# Side-chain replacements in a minibinder for a ParB/Sulfiredoxin protein

The target was a ParB/Sulfiredoxin domain-containing protein from the Chryseobacterium group.

Target sequence: MFCHTPADDDYDSARNYLELLFPEEKAAELVEQLKKAEIKLKKAKDIMRASRLDLLPMDNQFVQYDIHKARRKELMGPIMLVRGNERLIIADGFHRMCAAYYLGEEIEIPCLIV

Starting binder sequence: QSARERRAFAKEVLSLFADYAKVFEENGLDEYDYFVLYFNRSGIAKVTHEPTGTTVIKRLRPGDNKSMRKVANEALDEMIKIQLQ

This is the structural model for those sequences.
Amino acid sequence: MFCHTPADDDYDSARNYLELLFPEEKAAELVEQLKKAEIKLKKAKDIMRASRLDLLPMDNQFVQYDIHKARRKELMGPIMLVRGNERLIIADGFHRMCAAYYLGEEIEIPCLIV
Amino acid sequence: QSARERRAFAKEVLSLFADYAKVFEENGLDEYDYFVLYFNRSGIAKVTHEPTGTTVIKRLRPGDNKSMRKVANEALDEMIKIQLQ
């Protein structure tokens, strides 16, 4: 379902999101740390609890398409996570994390965590 | 709906293609060309043949006692007929 190599756009997606939460210099620093981070395996249920987010519903078309990618054995990149003061921040990969949750609660997801 | 129910539904979508694997193989159809999309709240199943954009839509009508799986089966059956014409 997942590979350990981010897609070409994933770092830019993470940067764009982190710039909403942090000044641009800090967001750029976090992205450089994500590029250097080692893969860690985490379950979707633990990520959801630490992030305090609710799962997107199955009616979400992007979640359903990520399930379709998994069915056709297309590998998706790791989830990008940032440790915030009060919660885990999902900088990239929320739809594919939800898709993994729906496919199996025991599925371990490769993550980059800074 | 509970997270358990949504997980069971996602696995049901995958098993739908397992049930059709022989039909796809025997008819020379690539099962990976087909995306099945469920709109559970609307009772709609949509099947797309991605290379051509061909789309079949089936819906659960008010008062029906069919499952969404049967609705998706009907959509896939019709799509296969279209592809074999």

All structures and binding outcomes described here were computed, and none was measured.

## 1. Tyrosine 32 to lysine

Changing tyrosine 32 to lysine in a binder loop was predicted to strengthen binding. Tyrosine had rested against target Arg71 and Arg72, whereas lysine touched only Arg72. Binder Leu14 exchanged target Arg71 for Ile67, and binder Phe17 gained Gln64 and Ile67, while binder Phe35 lost Gln64 and binder Glu50 lost its hydrogen bond to Tyr65. A positive charge beside arginines offered no obvious advantage, so any benefit may have come from this repacking. The mutant became the current lead.

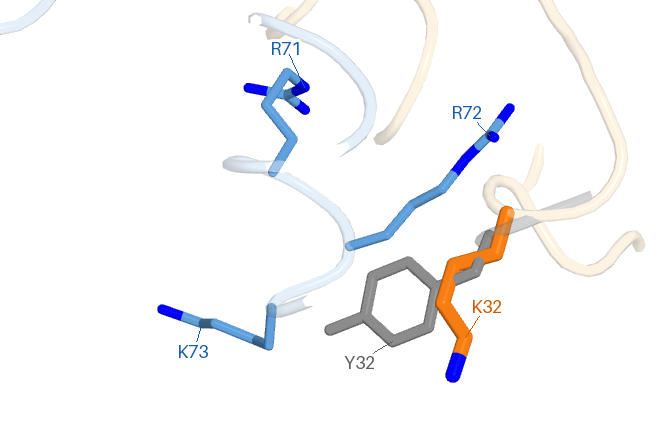
Tyrosine 32 (old side chain, gray) to lysine (new side chain, orange), with target Arg71, Arg72 and Lys73 in blue. These views use one predicted model apiece and draw its polar contacts as dashes; the text goes by what most predictions agree on, which may be fewer bonds.

## 2. Leucine 14 to tryptophan

Replacing leucine 14 with tryptophan, in the binder's first helix, was predicted to destabilize the complex severely. Leucine had nestled against target Met58, Ile67 and Leu103, but the mutant could not be placed reliably on the target. The large indole ring probably did not fit this hydrophobic patch.

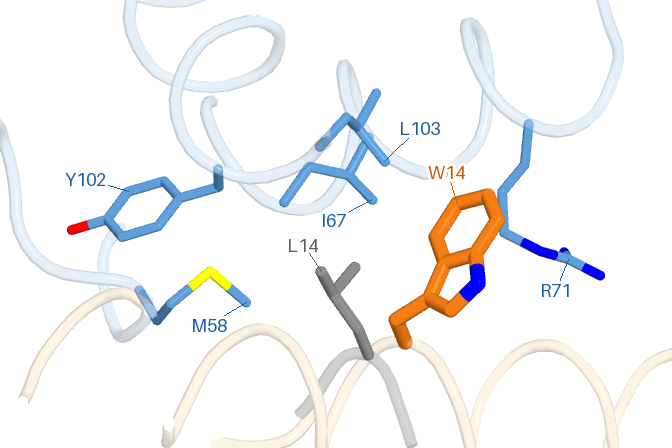
Leucine 14 to tryptophan, with target Met58, Ile67, Arg71, Tyr102 and Leu103.

## 3. Alanine 10 to glutamate

The mutant carrying alanine 10 to glutamate, in the same helix, was expected to be a weaker binder than the current lead. Both residues touched target Met58 and Tyr102. Glutamate added bulk and charge against these largely nonpolar neighbours without finding a salt bridge, which may explain the loss.

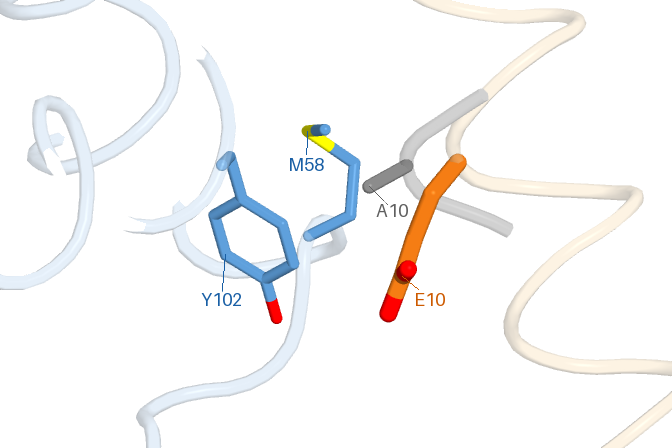
Alanine 10 to glutamate, with target Met58 and Tyr102.

## 4. Phenylalanine 35 to methionine

In the binder's first strand, phenylalanine 35 to methionine was expected to reduce affinity sharply. The ring had lain against target Tyr65 and His68, and with methionine no dependable binding arrangement emerged. Although hydrophobic, this flexible, unbranched chain may have offered too poorly defined a surface to the two target rings.

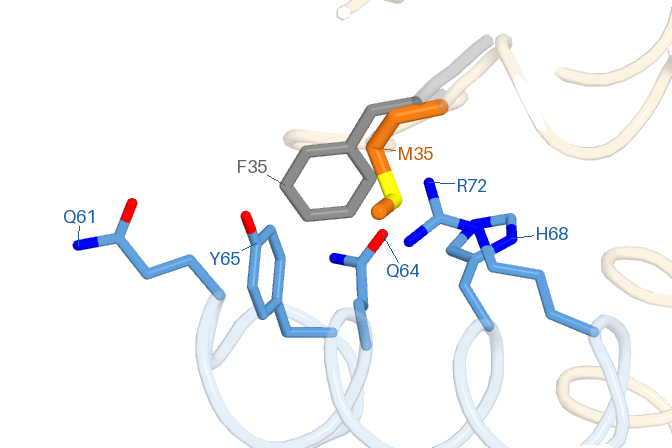
Phenylalanine 35 to methionine, with target Gln61, Gln64, Tyr65, His68 and Arg72.

## 5. Tyrosine 38 to asparagine

Tyrosine 38 to asparagine, farther along the strand, was predicted to be strongly deleterious. Tyrosine had formed a backbone hydrogen bond to target Gln64, and the mutant's position on the target was uncertain. Asparagine could in principle make the same bond, but it favors strands less than tyrosine and may have unsettled the backbone.

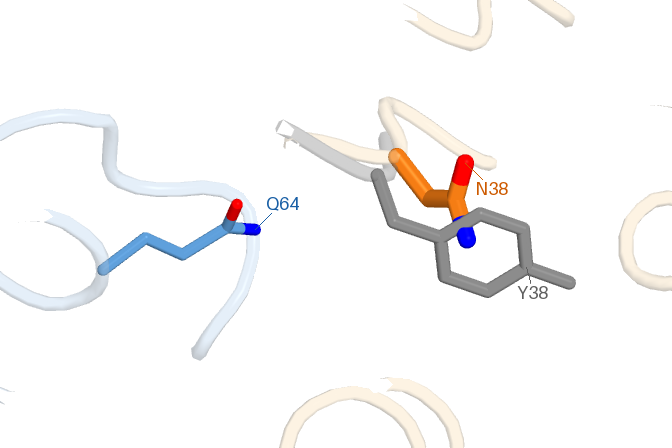
Tyrosine 38 to asparagine, laid onto the earlier design's pose, with target Gln64.

## 6. Arginine 7 to threonine

A large predicted weakening of binding followed the replacement of arginine 7 with threonine in the binder's first helix. In the current lead, arginine only grazed target Glu105, yet the mutant yielded no trustworthy complex. So faint a contact did not explain the result. Lost charge attraction or threonine's low helix propensity might have contributed.

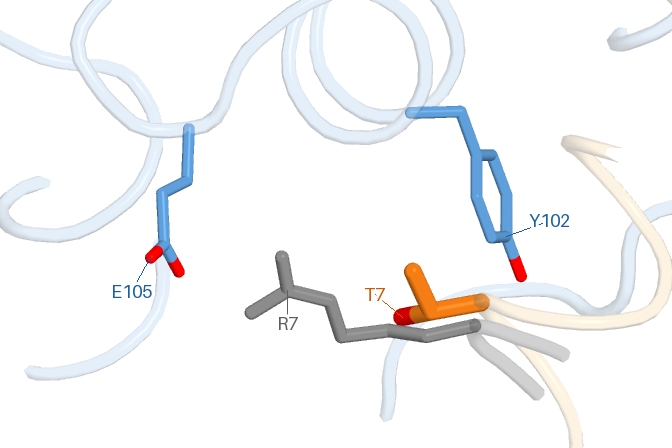
Arginine 7 to threonine, laid onto the earlier design's pose, with target Tyr102 and Glu105.

## 7. Tyrosine 38 to proline

Changing the binder's tyrosine 38 to proline was predicted to destabilize the complex greatly. The backbone hydrogen bond to target Gln64 could not be assessed, because the mutant had no convincing placement. Proline lacks an amide hydrogen and restricts the backbone, so, like asparagine, it probably disturbed the strand.

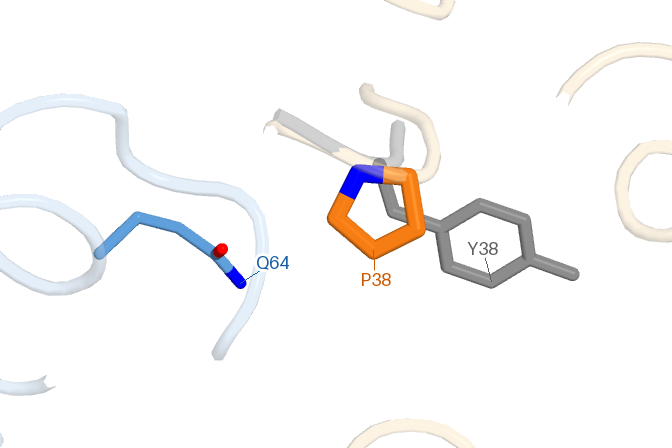
Tyrosine 38 to proline, with target Gln64.

## 8. Leucine 84 to lysine

Leucine 84 to lysine, near the end of the binder's second helix, was expected to enhance affinity. Neither residue made lasting contact with the target, although binder Glu31 gained a salt bridge and a backbone hydrogen bond to target Arg72. Lysine generally suits exposed helix ends, but the contacts did not show how the effect reached the interface. This mutant became the current lead.

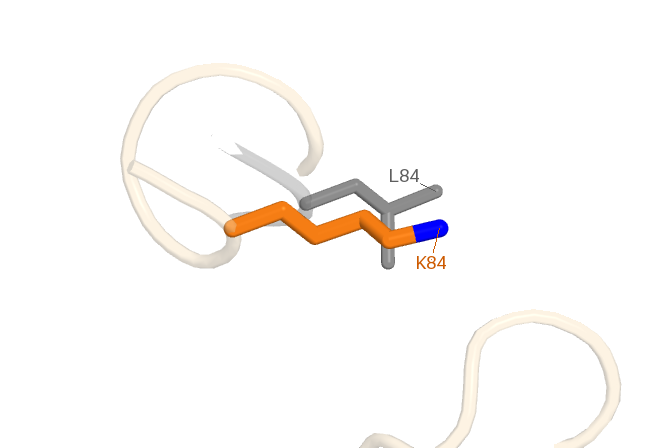
Leucine 84 to lysine, with no target residue close enough to be drawn.

## 9. Lysine 32 to tyrosine

Reverting the binder's lysine 32 to tyrosine was predicted to be essentially neutral. Tyrosine kept the contact with target Arg72 and added a hydrogen bond to the backbone of Arg71. Meanwhile, binder Glu31 gave up its bonds to Arg72 for a salt bridge with Arg71. These exchanges may have cancelled out, and lysine's earlier advantage apparently depended on context. The current lead kept Lys32.

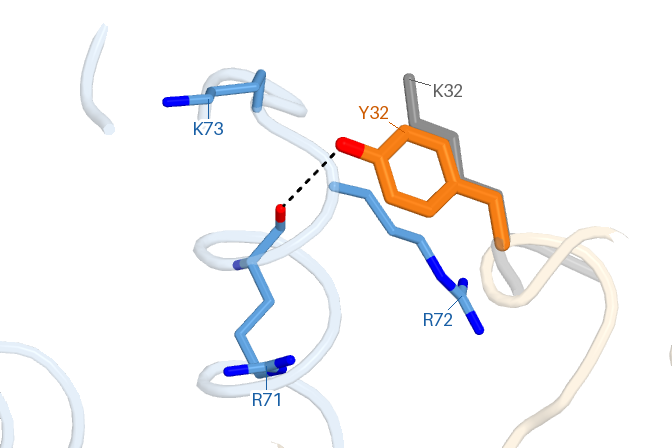
Lysine 32 to tyrosine, with target Arg71, Arg72 and Lys73.

## 10. Phenylalanine 35 to leucine

Replacing the binder's phenylalanine 35 with leucine was predicted to stabilize the complex. Leucine preserved the contacts with target Tyr65 and His68. Target Arg72 changed partners, releasing binder Glu31 and gaining a salt bridge with binder Glu50 and a hydrogen bond to the backbone of binder Lys32. An aromatic ring was evidently unnecessary, and compact, branched leucine may have fitted better than either phenylalanine or the more flexible methionine. The mutant was carried forward as the current lead.

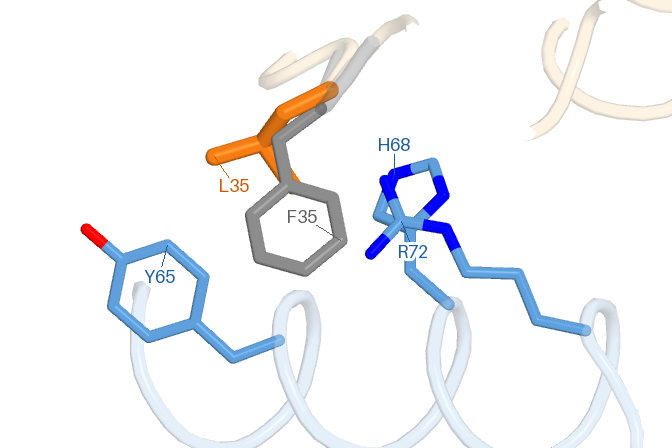
Phenylalanine 35 to leucine, with target Tyr65, His68 and Arg72.

## 11. Alanine 21 to valine

With alanine 21 changed to valine in its first helix, the design was expected to be a much weaker binder. Both residues merely brushed target Arg71. Binder Lys32 lost its backbone hydrogen bond to target Arg72, while binder Arg41 gained one to target Asp59. This trade hardly accounted for so large a loss. Valine's beta branch may instead have strained the helix or crowded the binder's own fold.

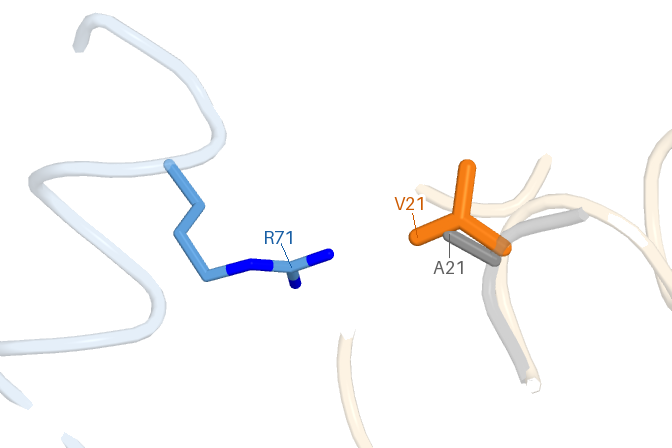
Alanine 21 to valine, with target Arg71.

## 12. Phenylalanine 17 to serine

Phenylalanine 17 to serine, also in the binder's first helix, was predicted to weaken binding drastically. The ring had spanned target Gln64, Ile67, His68 and Arg71, and without it the complex could not be modelled reliably. Small, polar serine presumably left this broad surface uncovered.

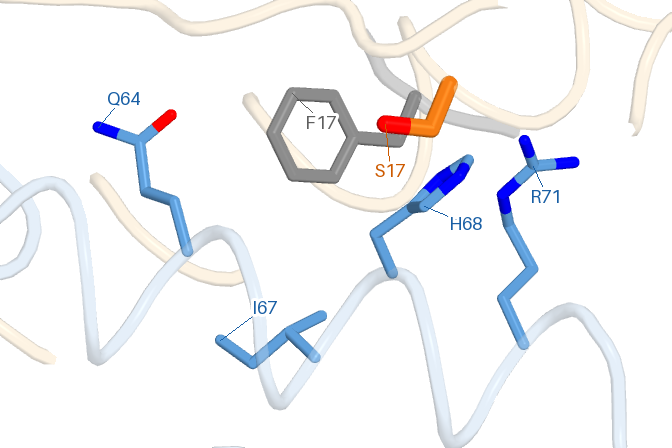
Phenylalanine 17 to serine, with target Gln64, Ile67, His68 and Arg71.

## 13. Phenylalanine 39 to glutamine

In the binder's first strand, phenylalanine 39 to glutamine was expected to leave affinity about the same. Phenylalanine had touched target Asp59, Gln61 and Gln64, whereas glutamine touched only Asp59 and hydrogen-bonded to its backbone. Binder Leu37 took up contact with Gln61 and Gln64, and binder Val36 with target His68, perhaps making up for the missing ring. The current lead retained Phe39.

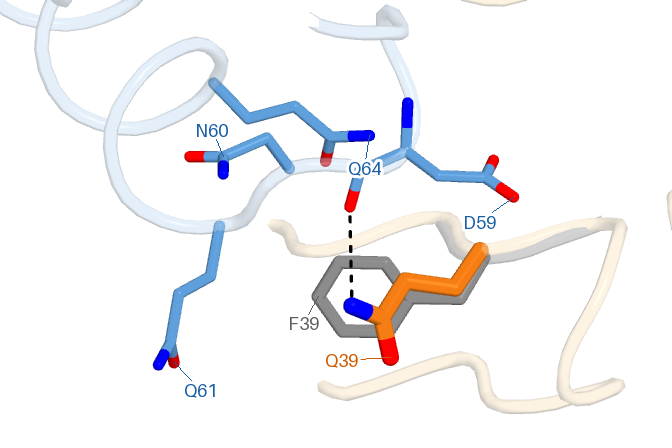
Phenylalanine 39 to glutamine, with target Asp59, Asn60, Gln61 and Gln64.

## 14. Asparagine 40 to arginine

The replacement of asparagine 40 with arginine, in the following binder loop, was predicted to be neutral. The backbone hydrogen bond to target Asp59 persisted, and binder Arg41 added its own. Despite its complementary charge, Arg40 formed no salt bridge, suggesting that this position contributed mainly through its backbone. The replacement was not kept.

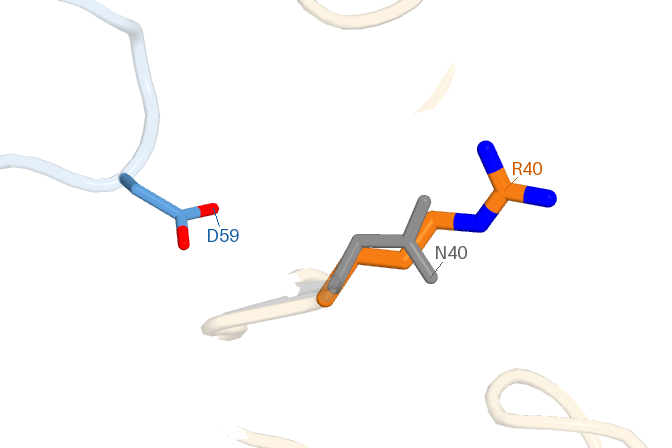
Asparagine 40 to arginine, with target Asp59.

## 15. Alanine 10 to tyrosine

Changing the binder's alanine 10 to tyrosine was expected to reduce affinity. The larger residue still met only target Met58 and Tyr102. Binder Lys32 and Glu50 lost their bonds to target Arg72, while binder Glu31 engaged both Arg71 and Arg72. Since neutral tyrosine and charged glutamate both fared worse than alanine, limited room was the likeliest shared cause.

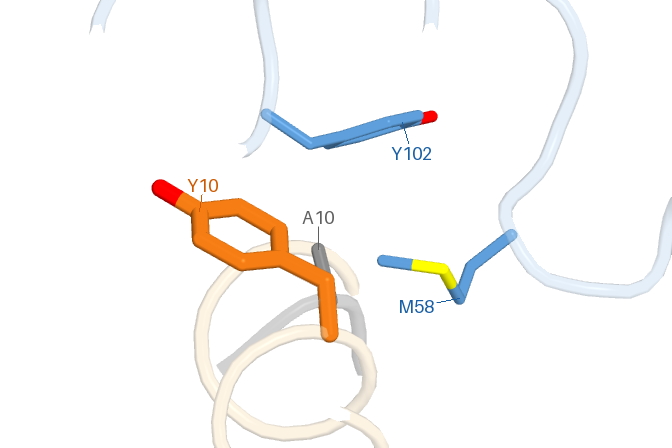
Alanine 10 to tyrosine, with target Met58 and Tyr102.

## 16. Phenylalanine 17 to proline

The binder's phenylalanine 17 to proline replacement was predicted to be highly deleterious. No credible bound arrangement remained. Like serine, proline probably could not replace the ring's coverage of target Gln64, Ile67, His68 and Arg71, and it may also have kinked the helix.

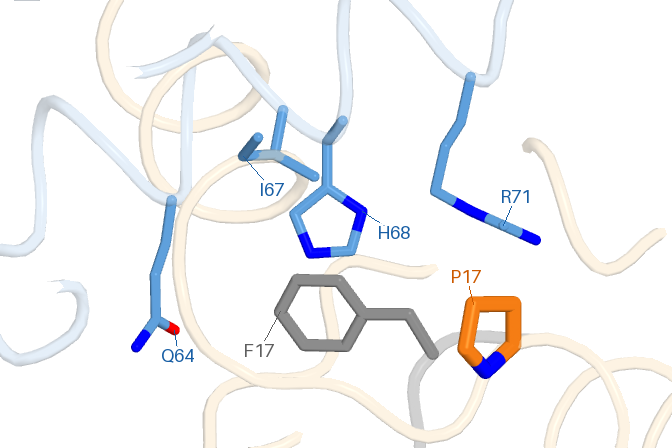
Phenylalanine 17 to proline, laid onto the earlier design's pose, with target Gln64, Ile67, His68 and Arg71.

## 17. Glutamate 50 to glycine

In a binder loop, glutamate 50 to glycine was predicted to weaken binding. The salt bridge with target Arg72 disappeared, and glycine made no persistent contact. Binder Lys32 also lost its backbone bond to Arg72, and binder Leu35 lost target Tyr65. Binder Glu31 took over Arg72 with a salt bridge and a backbone hydrogen bond, but apparently did not fully compensate.

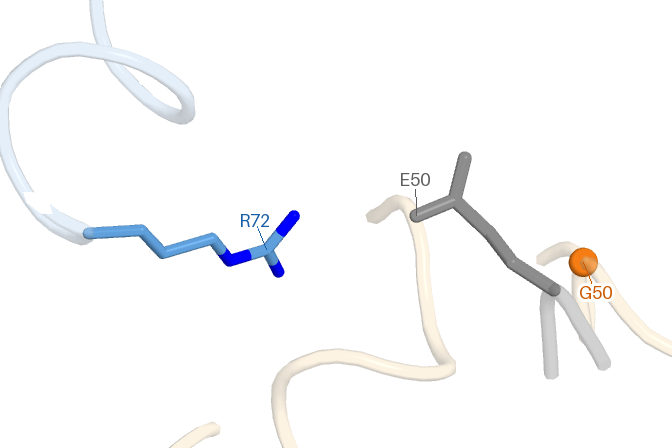
Glutamate 50 to glycine, with target Arg72.

## 18. Valine 36 to threonine

The mutant with valine 36 changed to threonine in the first strand was expected to be a weaker binder. The backbone hydrogen bond to target His68 survived, and binder Arg41 gained one to target Asp59, so the contacts did not explain the decline. Threonine resembles valine in shape, but its hydroxyl may have been unfavorable in nonpolar surroundings.

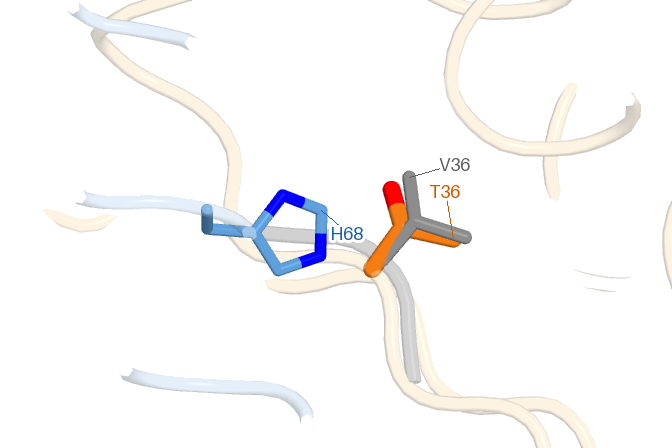
Valine 36 to threonine, with target His68.

## 19. Phenylalanine 39 to tyrosine

Changing the binder's phenylalanine 39 to tyrosine was predicted to destabilize the complex. The ring still touched target Asp59 and Gln61 but lost Gln64. Because glutamine had been tolerated, polarity alone was an unlikely cause. The added hydroxyl may have shifted the rigid ring, without the compensating contacts seen with glutamine.

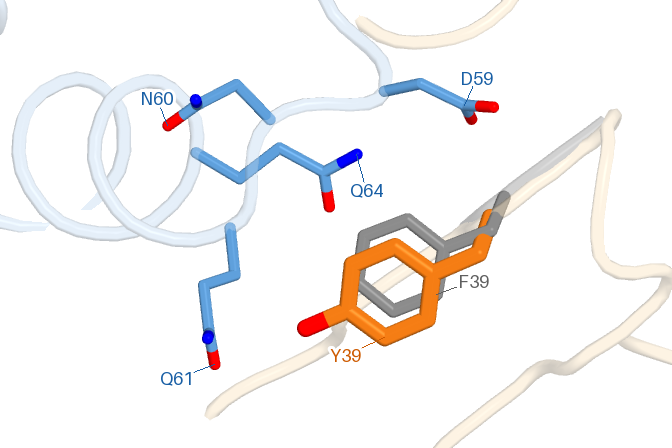
Phenylalanine 39 to tyrosine, with target Asp59, Asn60, Gln61 and Gln64.

## The final design

The best design overall came from mutant 10 and combined tyrosine 32 to lysine, leucine 84 to lysine and phenylalanine 35 to leucine. It was expected to be a much stronger binder than the starting design, and its interface was modelled with confidence.

Final binder sequence: QSARERRAFAKEVLSLFADYAKVFEENGLDEKDYLVLYFNRSGIAKVTHEPTGTTVIKRLRPGDNKSMRKVANEALDEMIKIQKQ

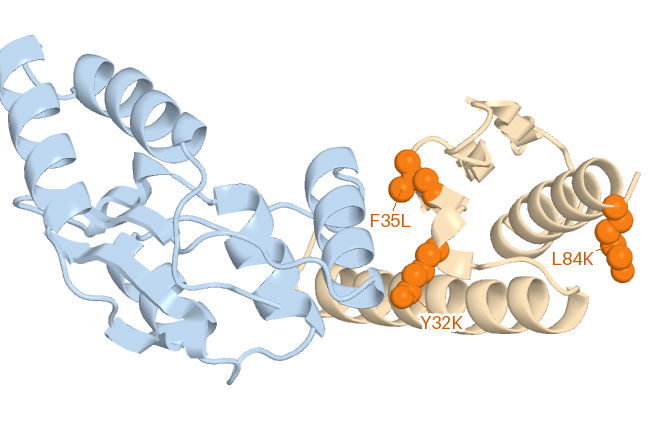
The final complex, with the target in pale blue, the binder in pale orange and the side chains that differ from the start as orange spheres.

## What the predictions favored

The predictions favored a binder helix presenting nonpolar side chains of well-matched size. Position 10 did best as small alanine against target Met58 and Tyr102, position 14 as leucine against Met58 and Ile67, and position 17 as phenylalanine across Gln64, Ile67, His68 and Arg71. Binder Arg6, Phe9 and Val13 extended this face but were never varied. Binder Arg7 and Ala21 were worth preserving despite their scant contact.

The other half of the interface was the binder's first strand and nearby loops. The backbones of binder Lys32 and Tyr34 hydrogen-bonded to target Arg72, Val36 to His68, Tyr38 to Gln64 and Asn40 to Asp59. Here the predictions preferred compact, hydrophobic leucine at 35 against target Tyr65 and His68, valine at 36, strand-favoring tyrosine at 38, and acidic glutamate at 50 to pair with target Arg72. Position 32 accepted lysine or tyrosine once Lys84 was present, 39 phenylalanine or glutamine, and 40 asparagine or arginine. Away from the target, lysine was favored over leucine at 84.

The changes to avoid in the binder were added bulk at 10, 14 or 21, loss of the ring at 17, threonine at 7 or 36, methionine at 35, asparagine or proline at 38, tyrosine at 39, and removal of the acidic side chain at 50.